# Designing a minibinder for a Pseudomonas phospholipid-binding protein

The target is a phospholipid-binding protein from Pseudomonas, possibly just one domain of it.

Target sequence: MKLHSFEHYSHDLAMAARDSWTTARVKSALTRADPNFGLHIHVKTHGGAVSLSGMVDTHRQCDQAIELTRSVQGVVDVEASGLRTHVFKPGTYDDE

Starting binder sequence: MSLEELVREFLREFREKLERGVSREEFREFFRRYYRKFALFMGPEEADRFFDKLFRMAEREYLQ

Here is the predicted structure of the unmutated complex.
């Protein structure tokens, strides 16, 4: 067995465990705020950077999901380009 | 106990078992025991994802 290889492996596993825990906490925070966030937002974490993707009803809900995700301890950055609004027409769910 | 303490403990025991060359059954028991602990921190869905990633990484490095 190669000890140098295990040290890199163990570092990667520690990062993965931390990322998995961050993902779980973000999913929990989103679901507590709105069950539809839990149903429709996919959450992935890599190196403390959280990616949100999926569908929400309004731009306000999109902003809320981003803000909630940023508030979770251990989140370094939030990327939400994959988060879409479910609209029948452009601007239907604008914050008014 | 913190998640970082759990990870450190897990990795120390994992390294020891790899160096010793234990049976498949001992590895299965070891992973099952630690799976329960990780699931308390992150829930079963994320623990499943983590352990799937762990197995894929280990197969590339040590179980060929």
């Amino acid at each position: 067995m190669k000890l140098h290889s295990f040290e890199h492996y163990s570092h990667d596993l520690a990062m993965a465990a931390r990322d998995s825990w961050t993902t779980a906490r973000v999913k929990s925070a989103l679901t507590r705020a709105d069950p539809n966030f839990g149903l429709h937002i996919h959450v992935k974490t890599h190196g403390g950077a959280v990616s949100l993707s999926g569908m929400v009803d309004t731009h306000r809900q999109c902003d809320q999901a981003i803000e909630l995700t940023r508030s979770v301890q251990g989140v370094v950055d939030v990327e939400a380009s994959g988060l879409r609004t479910h609209v029948f027409k452009p601007g239907t769910y604008d914050d008014e | 106990m913190s998640l970082e303490e759990l990870v450190r403990e897990f990795l120390r025991e994992f390294r020891e078992k790899l160096e010793r060359g234990v049976s498949r059954e001992e590895f299965r028991e070891f992973f099952r025991r630690y799976y329960r602990k990780f699931a308390l921190f992150m829930g079963p869905e994320e623990a499943d994802r983590f352990f799937d990633k762990l197995f894929r990484m280990a197969e590339r490095e040590y179980l060929q």

Nothing here is measured: every structure and every effect on binding is a computed prediction.

## 1. F10L

F10, in the binder's first helix, rests against the target's L13. Is predicted binding lower or higher after F10L?

Prediction: Neither; essentially the same. Leucine makes no lasting contact with the target, and the binder's F41 loses a backbone hydrogen bond to target W21. Neither interaction seems essential. The starting design stays.

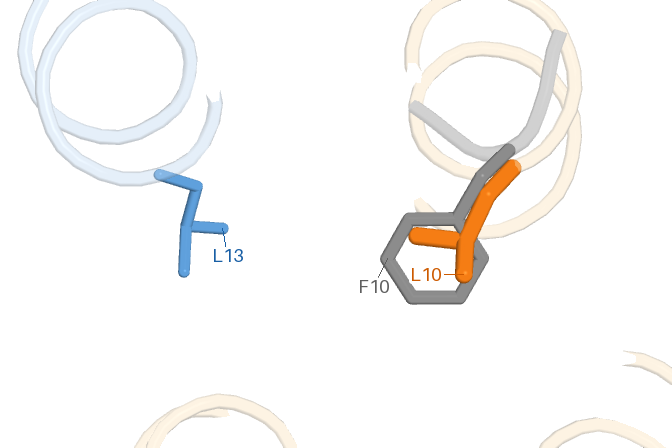
F10L beside target L13, with the old side chain in gray, the new one in orange and the target in blue. In every panel, a dashed line is a polar contact in that particular model; the description keeps to bonds found in a majority of the models.

## 2. A58I

A58, in the binder's third helix, only grazes the target's Y9. Which category is expected for A58I: affinity-enhancing, affinity-reducing or affinity-neutral?

Prediction: Affinity-neutral. The larger isoleucine finds no consistent partner, so its extra hydrophobic surface apparently goes unused. Elsewhere, binder E46 loses touch with target A24. The mutation is not kept.

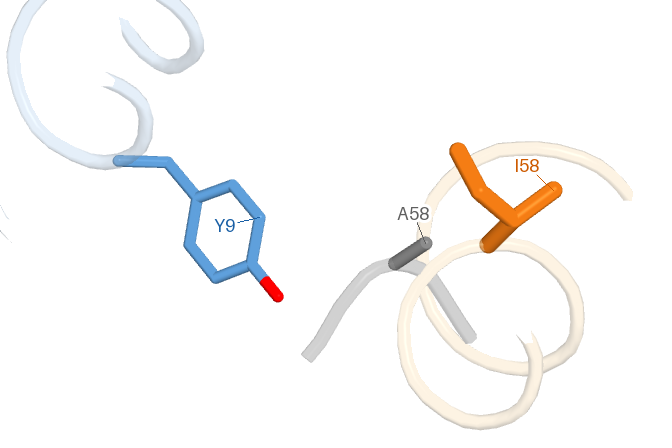
A58I near target Y9.

## 3. E46S

The binder's E46, in the third helix, lies against target T23 and A24 and forms a salt bridge with K27. Does E46S favour or disfavour modelled binding?

Prediction: Disfavours it. The binder can no longer be placed reliably on the target. Serine is short and uncharged, so it probably gives up both the packing and the attraction to lysine. E46 stays.

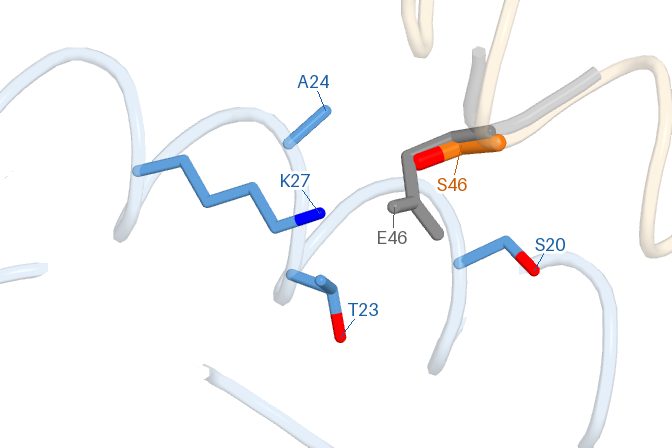
E46S laid onto the earlier design's pose, with target T23, A24 and K27.

## 4. L18M

L18, in the binder's first helix, touches the ring of target F6. Is predicted binding worse or better with L18M?

Prediction: Worse. The arrangement of the complex becomes uncertain. Methionine is also hydrophobic, but leucine's compact, branched shape may fit this spot more closely. L18 is retained.

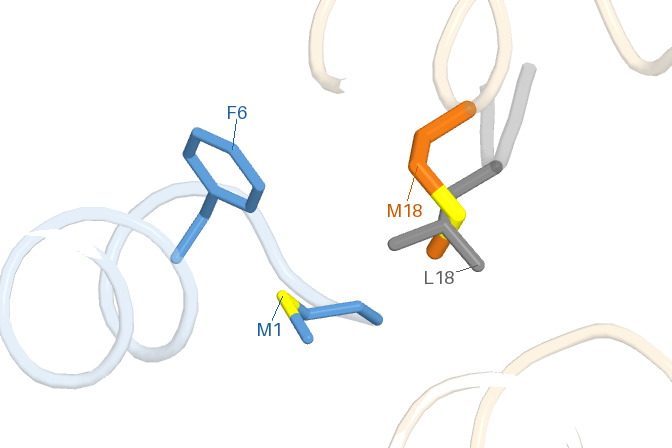
L18M with target M1 and F6.

## 5. M42A

M42 extends from the binder's second helix to the target's S20. Weaker or stronger: the expected binding with M42A?

Prediction: Weaker. No dependable binding mode emerges. Alanine is probably too short to fill the space that methionine occupies against the target helix, and the mutation is dropped.

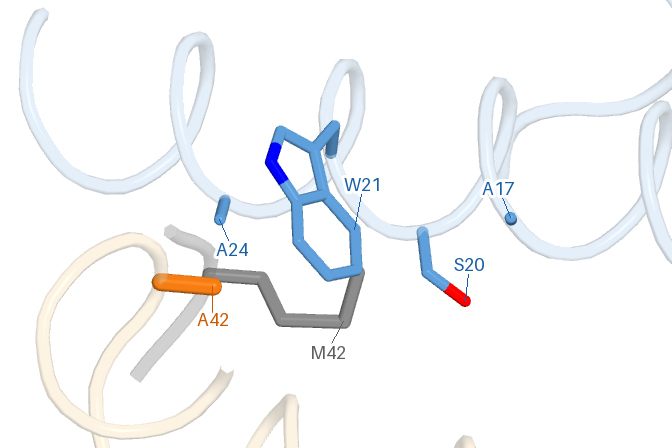
M42A among target A17, S20, W21 and A24.

## 6. L11M

The binder's L11, in the first helix, nestles against target S10 and L13. In which direction does L11M shift predicted affinity?

Prediction: Downward; affinity likely drops. With the binder's position in doubt, there are no new contacts to interpret. The site may need leucine's particular shape as well as its hydrophobicity. The starting design is still the best design so far.

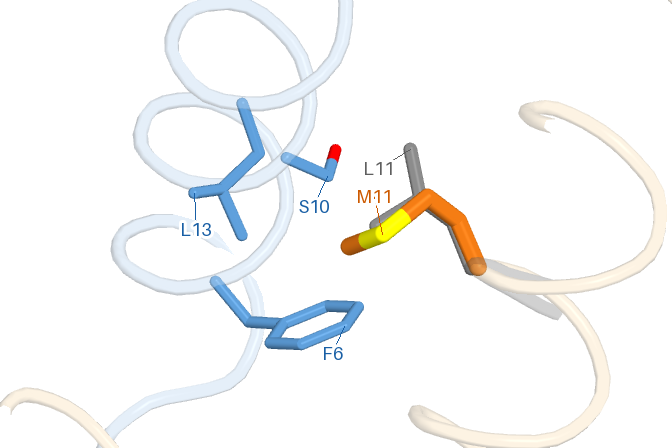
L11M with target F6, S10 and L13.

## 7. F50L

F50, in the binder's third helix, covers target L13, A16 and A17. Is modelled binding lower or higher after F50L?

Prediction: Higher. Leucine keeps the contacts with A16 and A17 while letting go of L13. Alanines leave a shallow surface on a helix, and a smaller side chain may settle there more comfortably than a rigid ring. F50L is carried forward.

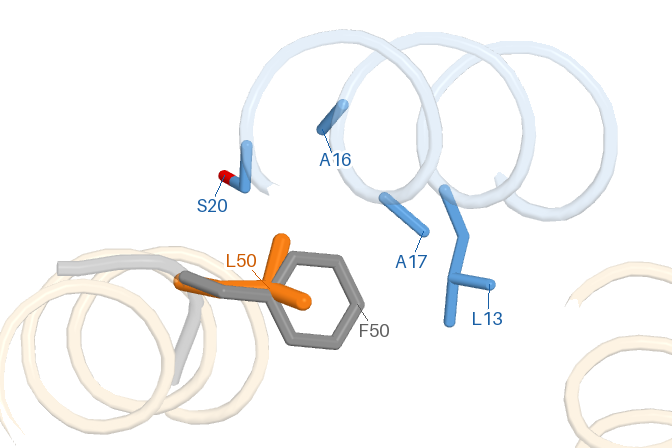
F50L facing target L13, A16, A17 and S20.

## 8. A58V

In the binder that now carries F50L, A58 just brushes target Y9. Would you expect A58V to be affinity-enhancing, affinity-reducing or affinity-neutral?

Prediction: Affinity-reducing. The complex has no trustworthy arrangement. Valine suits helices less well than alanine, but so does isoleucine, which is neutral in the starting design. The contacts do not explain the difference. A58 stays.

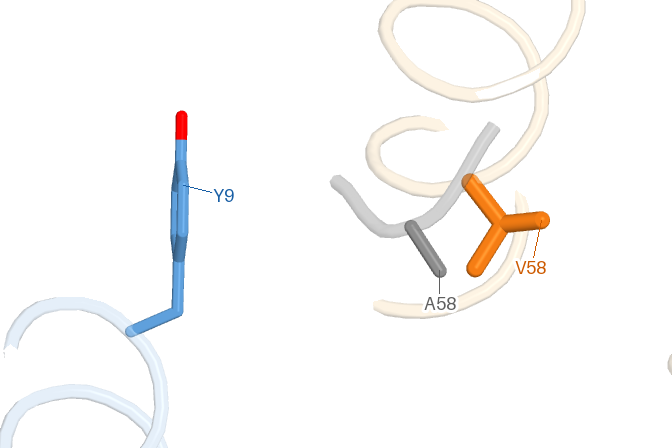
A58V near target Y9.

## 9. Y62F

Y62, near the end of the binder's third helix, touches target F6 and hydrogen-bonds to S5 and to the backbone of S5 and F6. Is Y62F predicted to favour binding or disfavour it?

Prediction: Favours it. Without the hydroxyl, the hydrogen bonds disappear and the ring lies against S5, F6 and Y9. Nonpolar packing among these aromatics may be worth more than polar bonds that water could also supply. Y62F joins F50L in the best design so far.

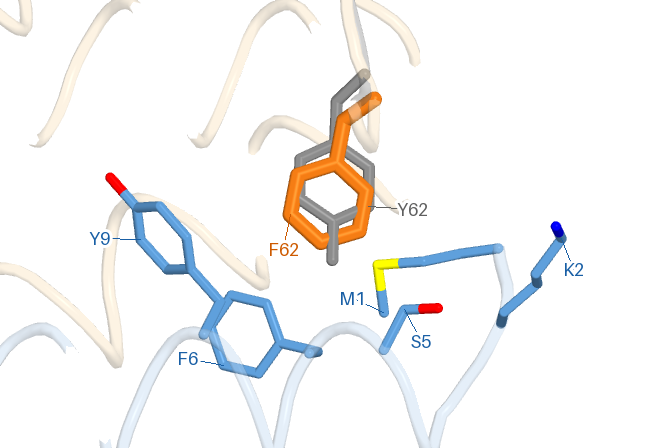
Y62F with target S5, F6 and Y9.

## 10. E61A

The neighbouring binder residue, E61, makes only glancing contact with target S5. Is computed binding worse or better with E61A?

Prediction: Worse. Alanine has no persistent contact with the target. Glutamate can accept a hydrogen bond from serine, which may matter, although so faint a contact hardly explains the result. E61 is kept.

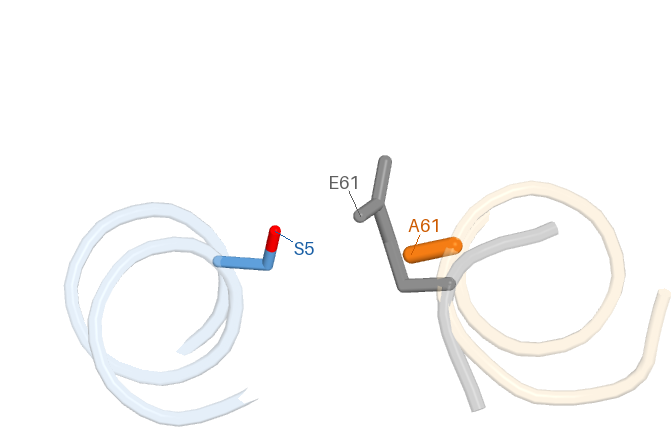
E61A near target S5.

## 11. E46D

Binder E46 still leans on target T23 and A24 and pairs with K27. Weaker or stronger: the predicted binding with E46D?

Prediction: Much weaker. The binder's placement becomes unreliable. Aspartate preserves the negative charge but is one carbon shorter and less suited to a helix, suggesting that charge alone is not enough without glutamate's reach. The mutation is discarded.

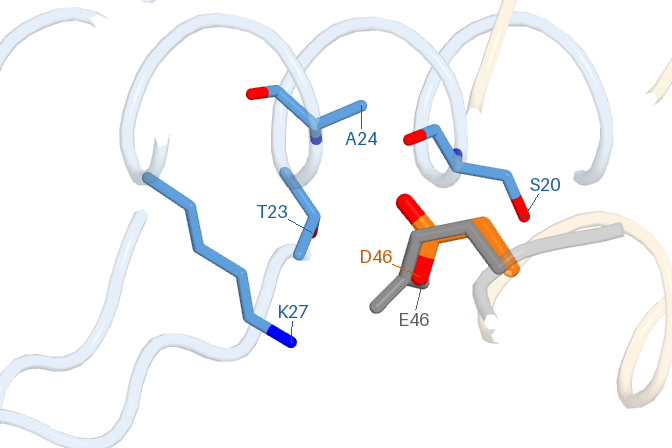
E46D superimposed on the earlier design's pose, with target T23, A24 and K27.

## 12. L11F

In the best design so far, L11 contacts target F6, S10 and L13. Which way is L11F expected to shift affinity?

Prediction: Downward; affinity likely drops sharply. No well-defined complex forms in the model. Together with L11M, this suggests a snug site that accommodates neither a longer chain nor a broad ring. L11 remains.

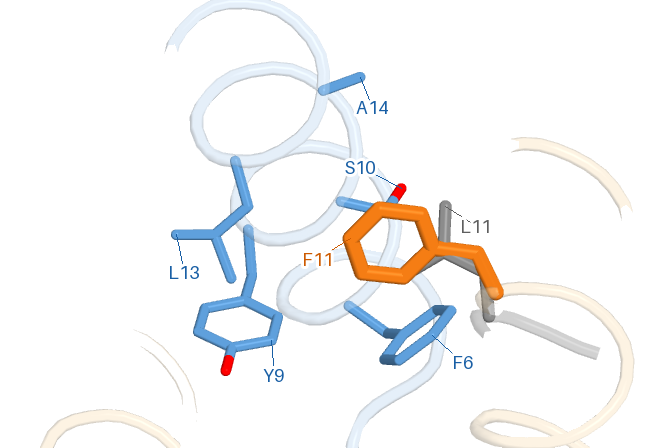
L11F among target F6, S10 and L13.

## 13. R15Y

R15, in the binder's first helix, lies along target F6. Is predicted binding lower or higher after R15Y?

Prediction: Much lower. Where the binder sits is now unclear. Pairing two rings can look attractive, but a long, flexible, positively charged side chain may adapt to F6 in a way that stiff tyrosine cannot. R15 stays.

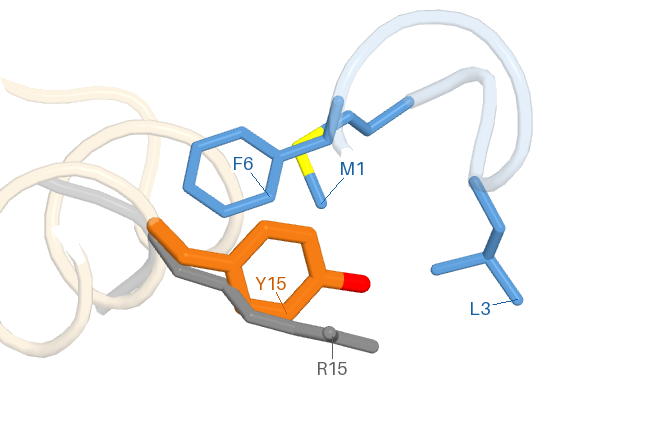
R15Y placed on the earlier design's pose, with target M1, L3 and F6.

## 14. E46W

Binder E46 combines contact with target T23 and A24 and a salt bridge to K27. Is the expected effect of E46W affinity-enhancing, affinity-reducing or affinity-neutral?

Prediction: Strongly affinity-reducing. The model yields no convincing placement. Tryptophan offers plenty of surface, but it cannot form the salt bridge and may crowd the target helix. It is not adopted.

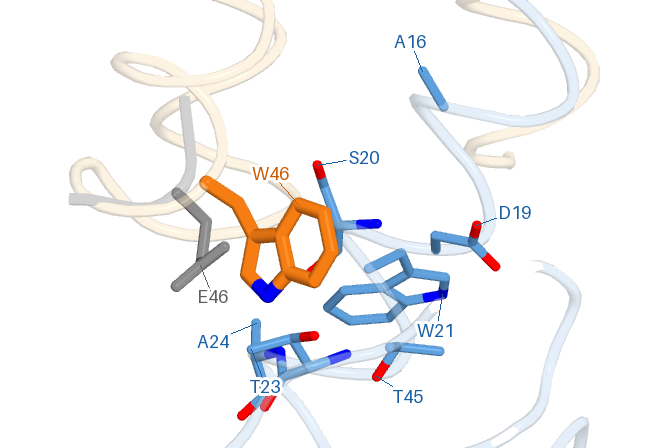
E46W overlaid on the earlier design's pose, with target S20, W21, T23 and A24.

## 15. L18F

Binder L18 now touches both F6 and the target's terminal M1. Does L18F favour or disfavour computed binding?

Prediction: Disfavours it. Phenylalanine keeps M1 but loses F6. As with methionine, a different hydrophobic shape seems unable to reproduce leucine's fit, so L18 is retained.

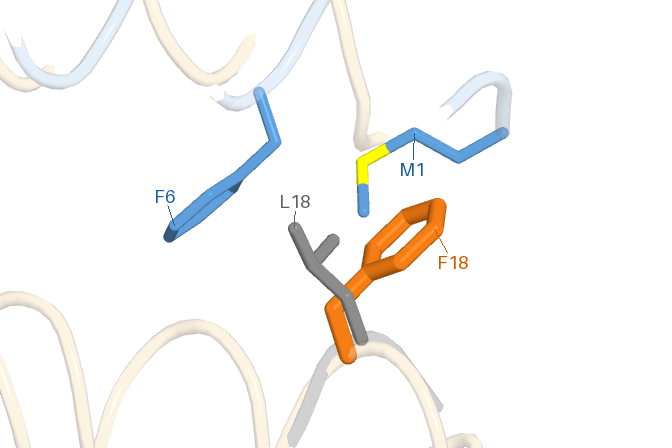
L18F with target M1 and F6.

## 16. V7I

V7, in the binder's first helix, meets target L13 and A14. Is modelled binding worse or better with V7I?

Prediction: Better. Isoleucine contacts A14 and A17, leaving L13, while binder E4 comes against target R18 and forms a salt bridge. The extra carbon may fill the space over the alanines and help seat this end of the helix. V7I is carried forward with F50L and Y62F.

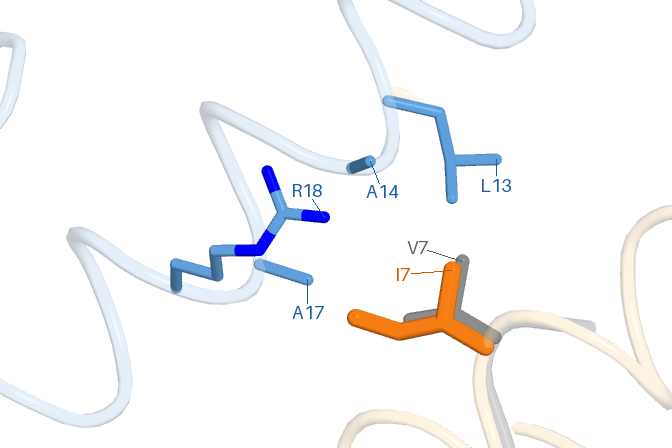
V7I with target L13, A14, A17 and R18.

## 17. E46H

With V7I in place, binder E46 keeps its contacts with target T23 and A24 and its salt bridge to K27. Weaker or stronger: the expected binding with E46H?

Prediction: Much weaker. Histidine still touches T23 and A24, but the salt bridge is gone, and binder L50 loses contact with target S20. Packing alone appears insufficient here, which points to the importance of a carboxylate that reaches K27. E46 stays.

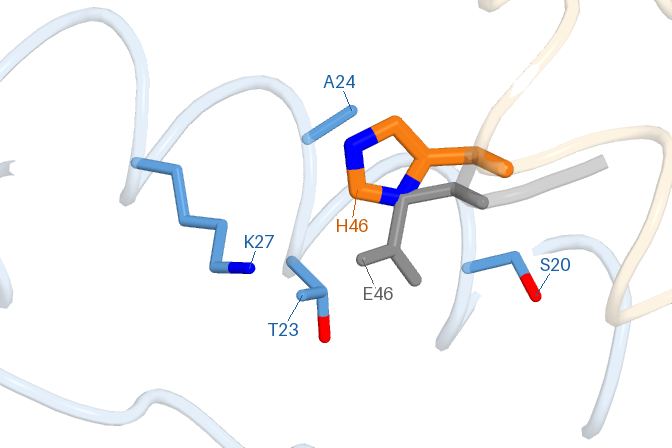
E46H with target S20, T23, A24 and K27.

## 18. L3F

L3, at the start of the binder's first helix, rests on target W21. In which direction does L3F move predicted affinity?

Prediction: Upward; affinity likely rises. Phenylalanine keeps W21 and also reaches A17, while binder F14 gains contact with target L13. There seems to be room at this edge for a ring, whose broad face suits tryptophan. L3F enters the best design so far.

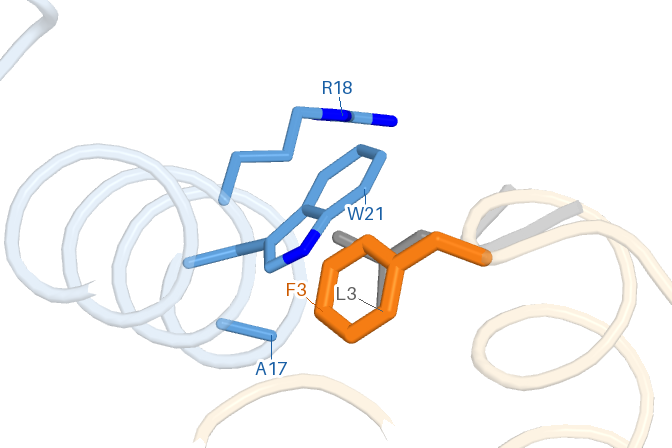
L3F with target A17, R18 and W21.

## 19. R15K

Binder R15 continues to lie against target F6. Is computed binding lower or higher after R15K?

Prediction: Neither; essentially the same. Lysine maintains the F6 contact. Unlike tyrosine, it shares arginine's flexibility and positive charge, which probably explains why it is tolerated. R15 is kept.

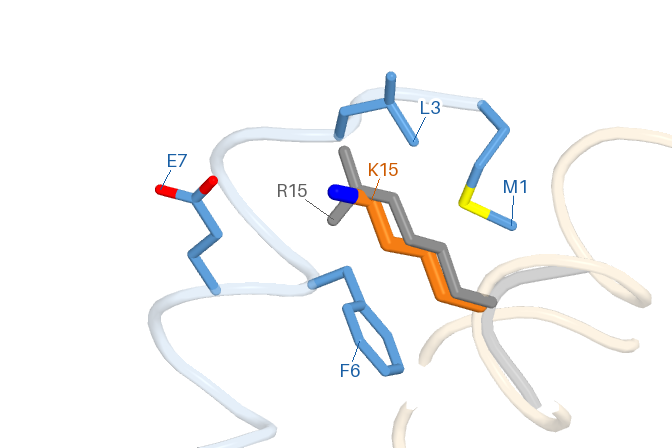
R15K with target M1, L3, F6 and E7.

## What does this target want from a binder?

The best design overall carries L3F+V7I+F50L+Y62F. Its predicted binding is far better than that of the starting design, and its interface is modelled with confidence.

Final binder sequence: MSFEELIREFLREFREKLERGVSREEFREFFRRYYRKFALFMGPEEADRLFDKLFRMAEREFLQ

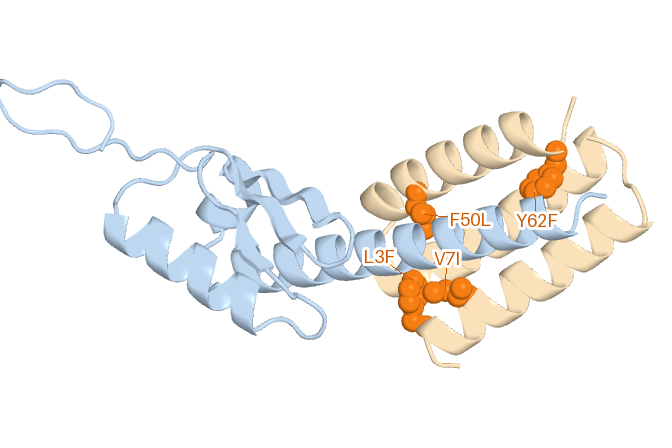
The final complex, with the target in pale blue, the binder in pale orange and the side chains that differ from the start as orange spheres.

The predictions favour closely fitted hydrophobic side chains along the target's helical surface from S5 to K27. Aromatic binder residues suit both ends: F3 against target W21, and F62 against F6 and Y9. The alanines between them (A14, A16 and A17) favour medium-sized aliphatic partners, the binder's I7 and L50. Binder positions 11 and 18 do best with leucine, and M42 supplies reach towards target S20 and W21. Binder F14, F41, L54 and M57 also line the interface, though their individual importance is untested.

Among the binder's polar residues, the clearest preference is for glutamate at 46, opposite target K27. In the final model, E4 also pairs with target R18, and E61 hydrogen-bonds to S5. Position 15 accepts arginine or lysine beside target F6.

The predictions argue against replacing binder E46, even with aspartate, against methionine or phenylalanine at 11 or 18, against tyrosine at 15, and against trimming M42 or E61 to alanine. Enlarging A58 brings no gain. Extra bulk is favoured only where the target appears to have room for it.